# Side-chain replacements in a nanobody against 6-carboxy-5,6,7,8-tetrahydropterin synthase

The surface that the nanobody covered on 6-carboxy-5,6,7,8-tetrahydropterin synthase consisted of a short β-strand flanked by helices and loops. The strand offered backbone groups for hydrogen bonding, while its surroundings mixed hydrophobic and charged side chains. All structures and binding effects described here were computed, not measured.

Target sequence: MITVTVKHHMSAGHRILGLDGPGSKCANLHGHTFGIEWTFRTDSTDVGAIEFAAVKATLRGWIDEHMDHGYLVDIGDVVLRDFLVAQDLKCFMVSGPPTTERIAATIAHATGRLVAANLIRVTVTEGPHNAATWEAEQ

Starting nanobody sequence: EVQLVESGGGLVQAGGSLRLSCAASGFTVSEDLLGWYRQAPGKQRVVVASIDPAGYIYYPDSVKGRFTISRDNAKNTVYLQMNSLKPEDTAVYYCAKLGRTISEFDHWGQGTQVTVSS

Predicted starting complex, target first:
Amino acid sequence: MITVTVKHHMSAGHRILGLDGPGSKCANLHGHTFGIEWTFRTDSTDVGAIEFAAVKATLRGWIDEHMDHGYLVDIGDVVLRDFLVAQDLKCFMVSGPPTTERIAATIAHATGRLVAANLIRVTVTEGPHNAATWEAEQ
Amino acid sequence: EVQLVESGGGLVQAGGSLRLSCAASGFTVSEDLLGWYRQAPGKQRVVVASIDPAGYIYYPDSVKGRFTISRDNAKNTVYLQMNSLKPEDTAVYYCAKLGRTISEFDHWGQGTQVTVSS
């Protein structure tokens, strides 16, 4: 099995409501530089250099257009959603808390609609200490 | 043209169940942020369920465990299963295609009345 890795990053804000204990700090609006790593399985053929340049441009472009320098927003967080919309501020809506694992899954789903390549994994890092990985099911 | 048509509302006794349907056209239900909202008389329209393209689901605490959103991609239809209904669930229920970014408009159905008698 041959794998190819595409990397990018984004600066995005979010908050996670309803957590207790140490996680309750995430209810404050805050931001991270999120690292993003896509892993694709490829057949053994070597067509890939030009094909993966196009895949890379598409994926990075999508992140830059929809998420980078914006807020990742829970549709149930009505106060934040209404404020961002009223102020014409960039945001991307998800169903439920915009955790790192949900961000990874969201990016993975979008990738499947954007490119034909065989995506097997998306890893999203949140600063130097936290990561979440989505993996395709066998 | 985006269209959303709700059905399945009606009168039901407390403790009962209803299933709402939302037939969608002009877009694919698996590719958009979808929601069910309700509006009680004199109140603001509020979200009671949502599902995003990745399959993540949100419910507010008031309906969690009683309401279930689902979609049938082959029929391009969204459902709301409502169990253990209470009089406070009485409202007009709307299906919506929600904008994911500030540049996208929300699209609403015409609504279906649900009345829960005590």

Residues are numbered sequentially along each chain, not by an antibody convention.

In the starting model, the binder's CDR2 loop gathered around target S95, hydrogen-bonding to it through S50, I51 and D52. CDR3 met the same strand at target F92 and M93, and its D106 formed a salt bridge with target R81. In CDR1, the backbone of E31 bonded to target R113. Each trial made replacements in the best nanobody so far, the incumbent, and was judged against it.

## Trial 1: L33Q/R100T

The L33Q/R100T variant ranked far worse than the starting design. Binder L33 had lain lightly against target I75, M93 and S95, while binder R100 had rested on F92 and hydrogen-bonded to the M93 backbone. The variant could not be placed reliably on the target. Both replacements reduced the nonpolar surface available beside the strand, a possible cause, but their effects could not be separated here.

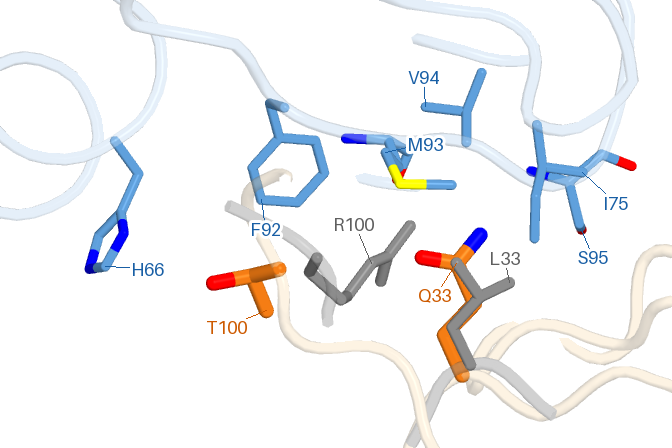
L33Q/R100T is shown with target H66, I75 and F92 through S95, with old side chains in gray, new ones in orange and target residues in blue. Only one of the repeated predictions is pictured each time, with dashes for its possible hydrogen bonds; a bond that most other predictions lack is treated as absent in the text.

## Trial 2: A54Q/L98M

Predicted affinity fell sharply with A54Q/L98M. Binder A54 had grazed the target helix bearing A105, T106 and H109, and binder L98 had leaned on target I75. No dependable binding geometry emerged for the variant. Glutamine may have been too large for the space beside the helix, although the methionine could also have contributed.

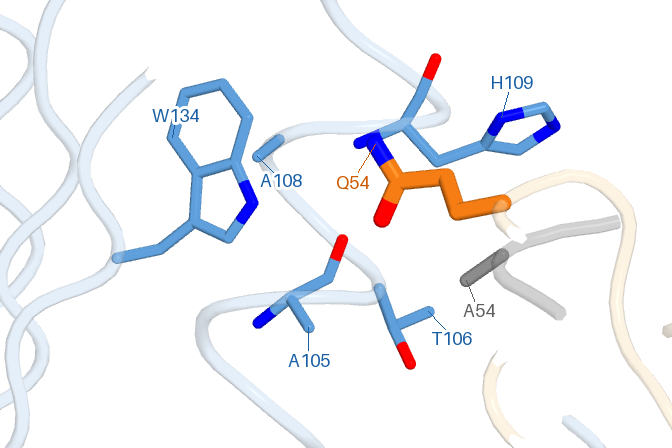
A54Q is shown beside target A105, T106, A108, H109 and W134.

## Trial 3: Y58L

Y58L left the ranking about the same, and the starting design remained the incumbent. The binder's tyrosine had covered target I75, G76, S95 and G96, whereas leucine reached only I75 and G96. Since the smaller footprint carried no evident cost, the aromatic ring probably gave little net benefit.

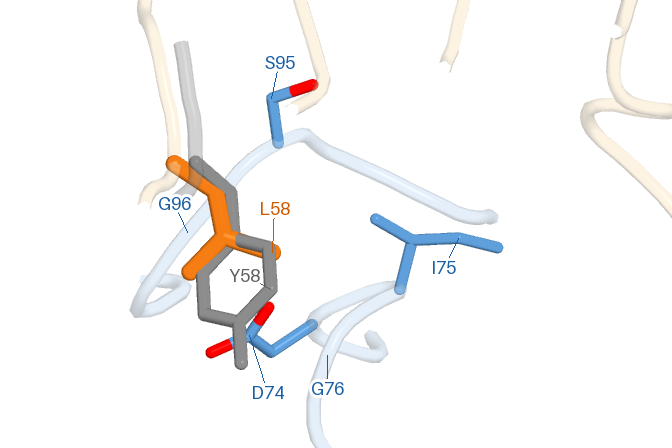
Y58L appears with target D74, I75, G76, S95 and G96.

## Trial 4: D52Q/Y58K

D52Q/Y58K was computed to be strongly unfavorable. Binder D52 had engaged target S95 through both its backbone and its side chain, with binder Y58 packed nearby, and the variant had no well-defined placement. A longer side chain at 52 could have spoiled the hydrogen-bond geometry, but lysine also introduced a positive charge at 58, so the cause remained uncertain.

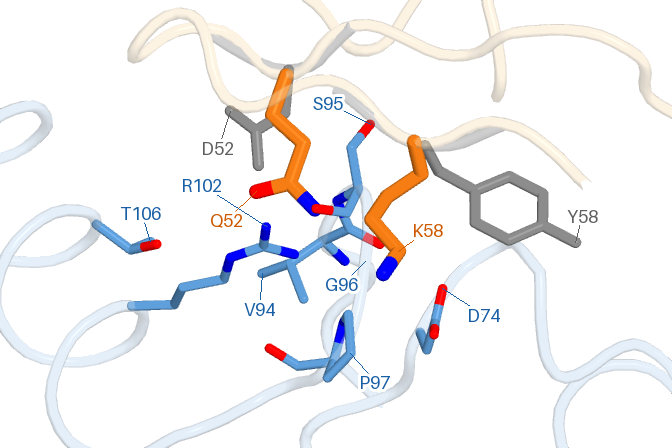
D52Q/Y58K is overlaid on the incumbent's pose, near target D74, V94 through P97, R102 and T106.

## Trial 5: Y56Q

Predicted affinity rose with Y56Q, and this variant became the incumbent. Tyrosine had packed against target S95, R102 and A105. Glutamine retained the packing with R102 and A105 while hydrogen-bonding to the R102 backbone and to T106, and its own backbone bonded to S95. A flexible amide, able to donate and accept hydrogen bonds, apparently suited the polar groups of this helix better than an aromatic ring did.

Neighboring contacts shifted as well. Binder L33 settled against target I75 and S95, and framework residue V47 against target G76. Binder Y58 drew away from I75 and G76, and the D52 side chain lost its bond to the S95 backbone.

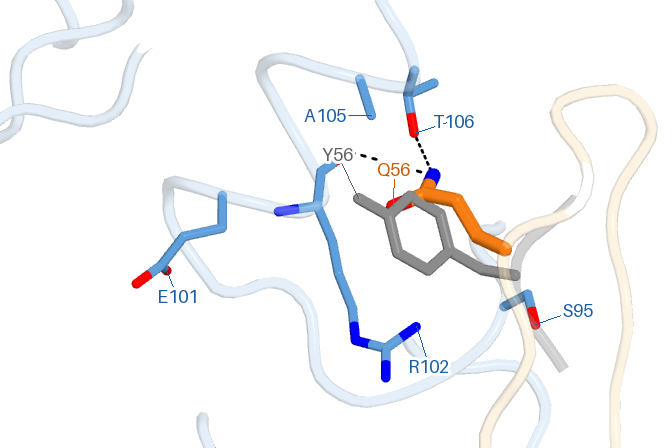
Y56Q is shown among target S95, E101, R102, A105 and T106.

## Trial 6: G99Y/R100L

With G99Y/R100L, the design ranked far below the incumbent. Binder G99 had made only glancing contact with target M93, next to the backbone pairing between binder R100 and that same residue. The variant yielded no trustworthy complex. A rigid ring in place of glycine may have distorted this part of CDR3, though the loss of arginine could not be excluded as a cause.

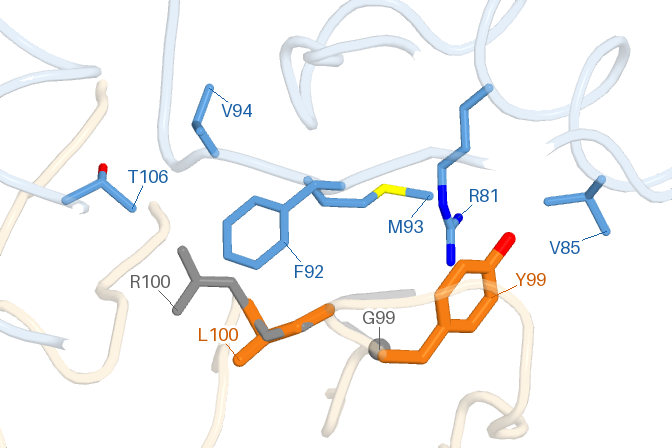
G99Y/R100L appears with target R81, V85, F92, M93, V94 and T106.

## Trial 7: L34M/Y58G

L34M/Y58G ranked better, and both replacements were carried forward. Binder L34 had brushed target I75, whereas methionine made no persistent target contact. Binder Y58, which by then lay against target G96 and P97, gave way to a glycine that only skimmed S95 and G96.

Elsewhere, binder D52 regained its backbone and side-chain hydrogen bonds with target S95. Binder L33 lost its packing against S95, S50 its packing against I75, and Q56 its backbone bond to S95. Removing the ring may have let CDR2 sit more comfortably on the strand, but an indirect effect of M34 was also possible.

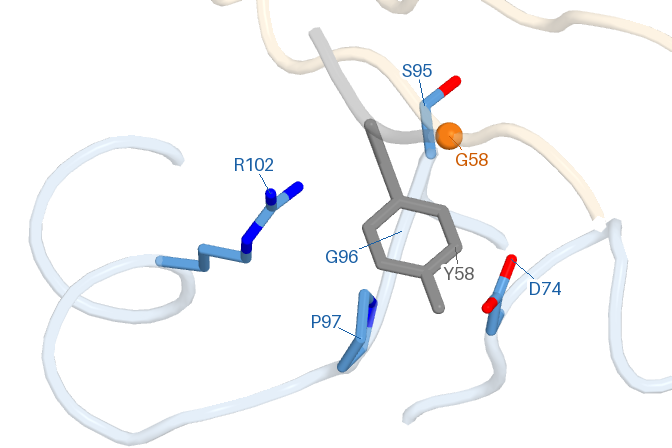
Y58G is shown with target D74, S95, G96, P97 and R102.

## Trial 8: D52N/G99A

A large fall in predicted affinity followed D52N/G99A. Binder D52 had been hydrogen-bonded to target S95, and G99 had sat at the edge of target M93; the variant's contacts could not be assigned with confidence. Asparagine has nearly the shape of aspartate but lacks its charge and exchanges an acceptor oxygen for a donor group, which may have weakened the bond to the S95 backbone. The alanine's share was unresolved.

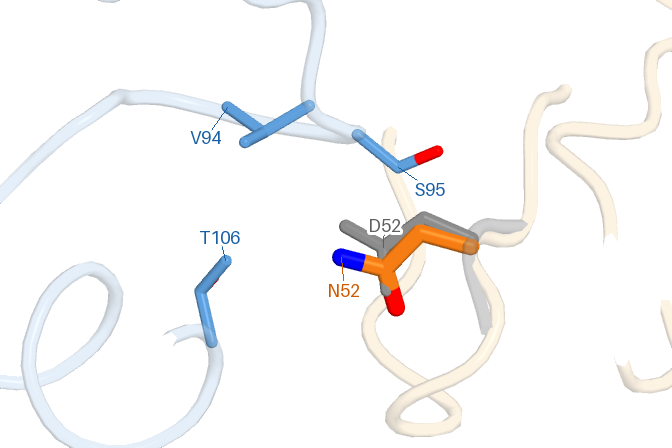
D52N is superimposed on the incumbent's pose beside target V94, S95 and T106.

## Trial 9: R100I

R100I was computed to be roughly neutral and was not retained. Isoleucine gave up the side-chain hydrogen bond to the backbone of target M93, but preserved the backbone-to-backbone bond and the packing against F92. This position therefore seemed to depend more on main-chain pairing and nonpolar contact than on positive charge.

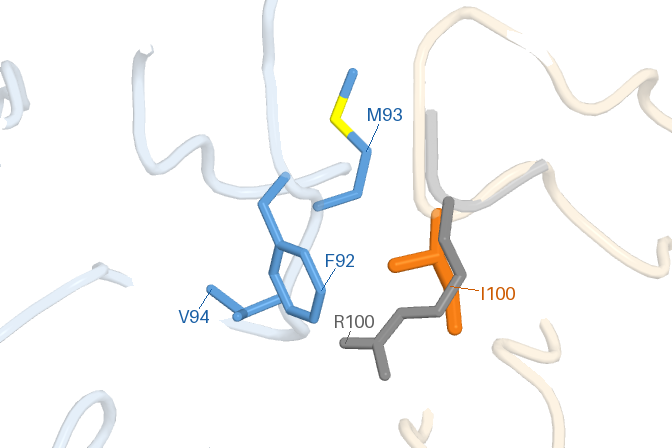
R100I is shown against target F92, M93 and V94.

## Trial 10: Q56W/I102K

The Q56W/I102K pair ranked worse. Tryptophan lay against target R102 and A105 but lacked glutamine's hydrogen bonds to the R102 backbone and T106. In the binder's CDR3, lysine gained a salt bridge and a hydrogen bond with target D88 and kept the contact with L89, but lost isoleucine's packing against V85. The new polar contacts were apparently too little to offset the combined losses.

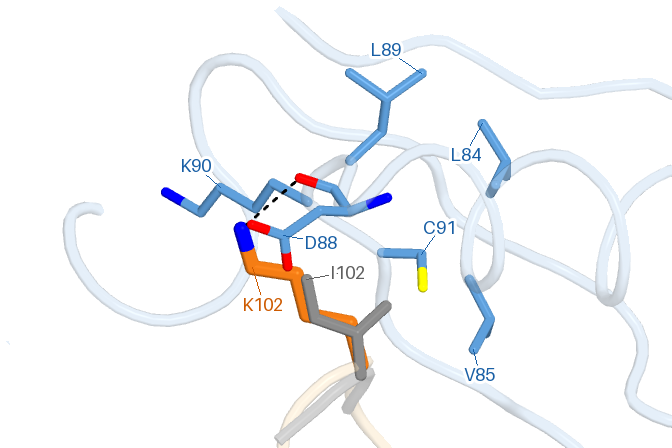
I102K appears with target L84, V85 and D88 through C91.

## Trial 11: Q56Y

Restoring tyrosine through Q56Y lowered predicted affinity. The ring packed against target R102 and A105, but the hydrogen bonds to the R102 backbone and T106 disappeared, as did the bond from the backbone of binder I57 to R102. This single replacement supported the inference that the helix favored a hydrogen-bonding amide over aromatic bulk.

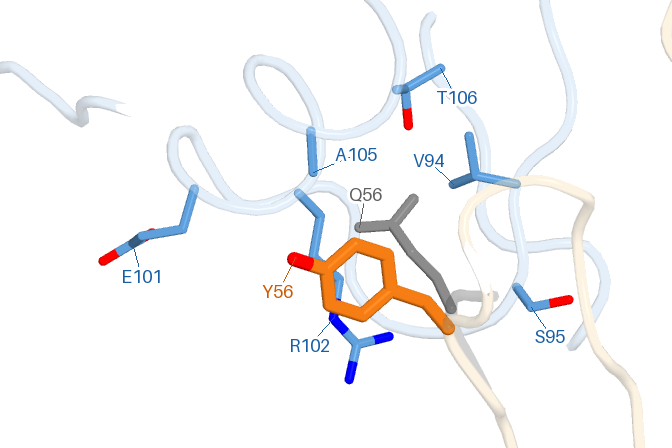
Q56Y is shown among target V94, S95, E101, R102, A105 and T106.

## Trial 12: I57L/T101D

I57L/T101D was computed to be unfavorable. Binder residue 57 kept its backbone bond to target R102. Binder residue 101 stayed peripheral, exchanging faint contact with target C91 and F92 for equally faint contact with H66 and C91. These contacts did not explain the decline.

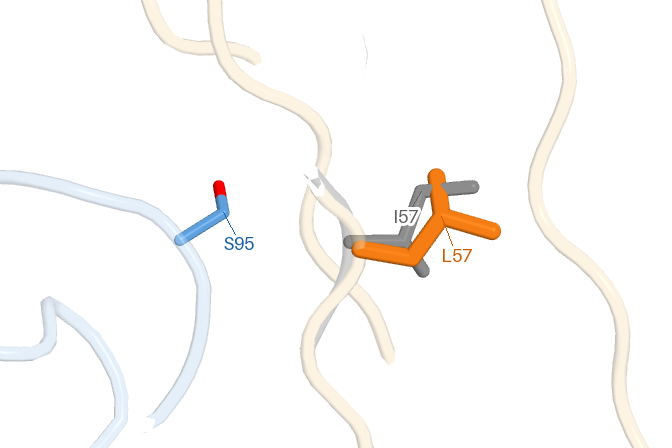
I57L is drawn with target S95.

## Trial 13: L33Q

On its own, L33Q ranked worse than the incumbent. Leucine had packed against the hydrophobic target residues I75 and M93. Glutamine instead hydrogen-bonded to the side chain and backbone of target S95, while binder I51 and D52 lost their bonds to that residue. The amide thus appeared to sacrifice nonpolar packing only to compete for a partner that CDR2 already served.

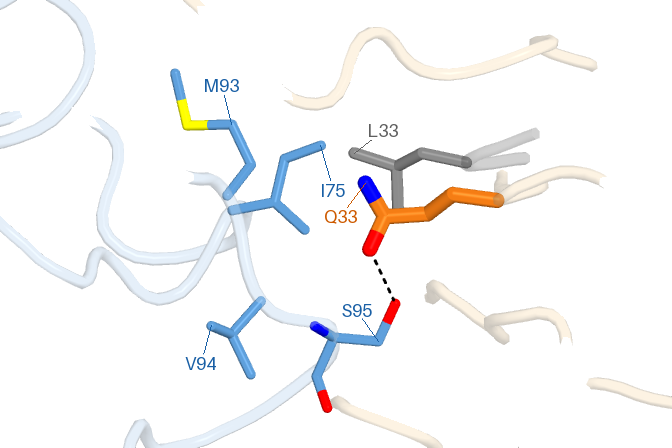
L33Q appears beside target I75, M93, V94 and S95.

## Trial 14: I57E

Predicted affinity was essentially unchanged by I57E, so the incumbent stood. The bond to target R102 persisted, as expected for one made by the binder's backbone, and binder L33 gained packing against S95. Glutamate formed no salt bridge with R102, suggesting that its charge was not positioned to help.

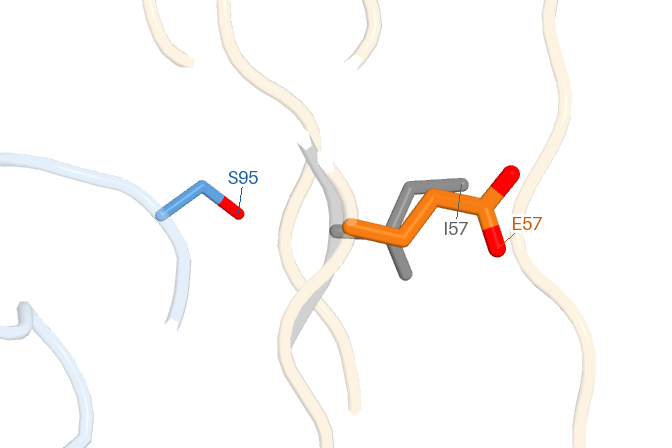
I57E is shown with target S95.

## Trial 15: L98F/G99M

L98F/G99M was computed to be favorable and became the incumbent. Phenylalanine maintained leucine's contact with target I75. Methionine packed against target R81, V85 and M93, where glycine had scarcely reached M93, and binder L33 added contact with S95.

An unbranched, flexible side chain may have filled the space between helix and strand in a way that the tyrosine of trial 6 could not. The new contacts pointed to M99, but neither replacement was tested alone, so the gain belonged to the pair.

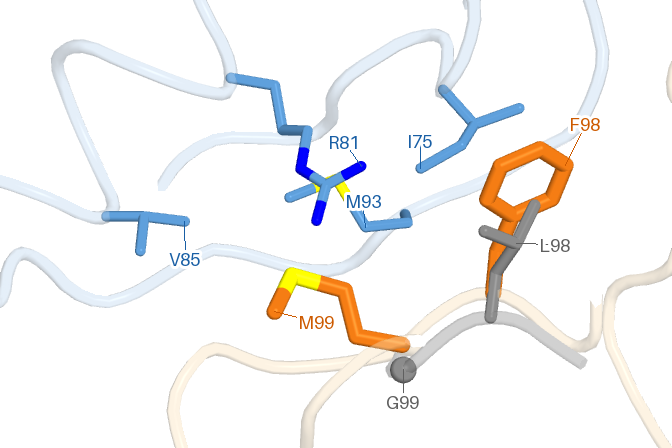
L98F/G99M is shown with target I75, R81, V85 and M93.

## Trial 16: D52A

D52A ranked far worse. Alanine removed the carboxylate that had bonded to the backbone of target S95, and no convincing arrangement of the complex remained. This replacement isolated the importance of binder D52 and suggested that its loss could have been enough to account for trials 4 and 8.

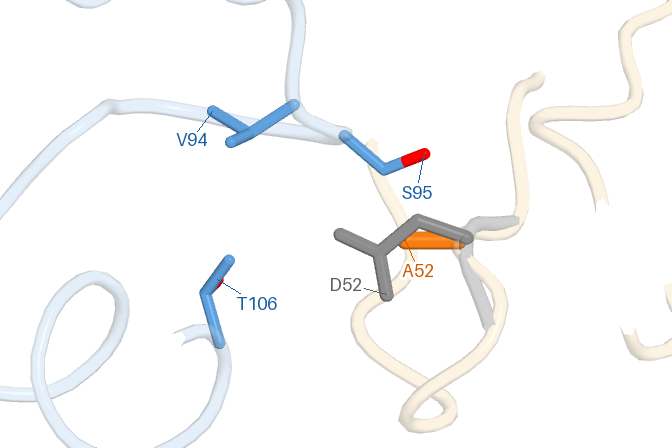
D52A is laid over the incumbent's pose near target V94, S95 and T106.

## Trial 17: I57T/I102R

I57T/I102R ranked about level with the incumbent and was not carried forward. Threonine preserved the backbone bond to target R102. The binder's new arginine formed a salt bridge with target D88 and packed along D88, L89 and K90, but lost the contact with V85. Around target S95, the hydrogen bonds from binder S50 and D52 rearranged, and that from I51 was lost. Gains and losses seemed to cancel.

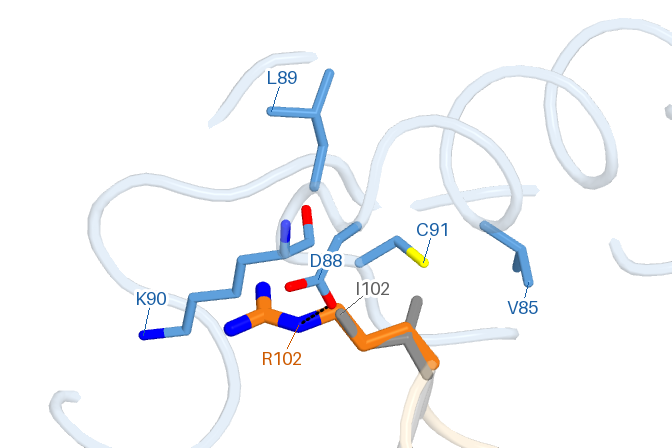
I102R appears with target V85 and D88 through C91.

## The final design

The best design was that of trial 15, which carried L34M/Y56Q/Y58G/L98F/G99M. It ranked far better than the starting nanobody, and its interface was predicted with confidence.

Final nanobody sequence: EVQLVESGGGLVQAGGSLRLSCAASGFTVSEDLMGWYRQAPGKQRVVVASIDPAGQIGYPDSVKGRFTISRDNAKNTVYLQMNSLKPEDTAVYYCAKFMRTISEFDHWGQGTQVTVSS

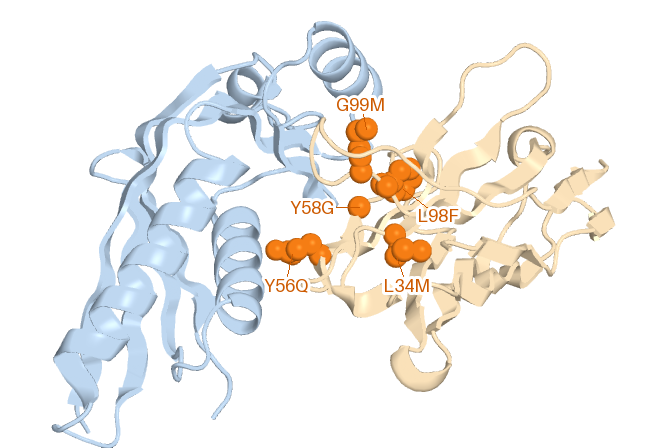
The whole final complex is shown with the target in pale blue, the binder in pale orange and the side chains that differ from the start as orange spheres.

## What the target wanted from a binder

The predictions favored a binder that held the target strand at both S95 and M93. At S95, binder S50, I51 and D52 supplied hydrogen bonds, and aspartate at 52 was the clearest requirement. At M93, binder residue 100 supplied backbone pairing, with either arginine or isoleucine covering the adjacent F92.

Beside the strand, the models favored hydrophobic side chains: binder L33 against target I75 and M93, and the F98/M99 pair against I75, R81, V85 and M93. Binder I102 extended this packing toward target L89, and D106 kept its salt bridge with R81. At the helix bearing target R102 and H109, glutamine was preferred at binder position 56, where it bonded to the R102 backbone, while P53 and A54 lay against H109. Position 57 bonded through its backbone and tolerated glutamate, and position 58 needed no ring.

The predictions argued against replacing D52, putting an aromatic residue at 56, or exchanging L33 for polar glutamine. Glutamine at 54, tyrosine at 99 and aspartate at 101 were suspect, though each was tested only in a pair. Variants that traded the packing of binder I102 against target V85 for a salt bridge with D88 brought no predicted gain.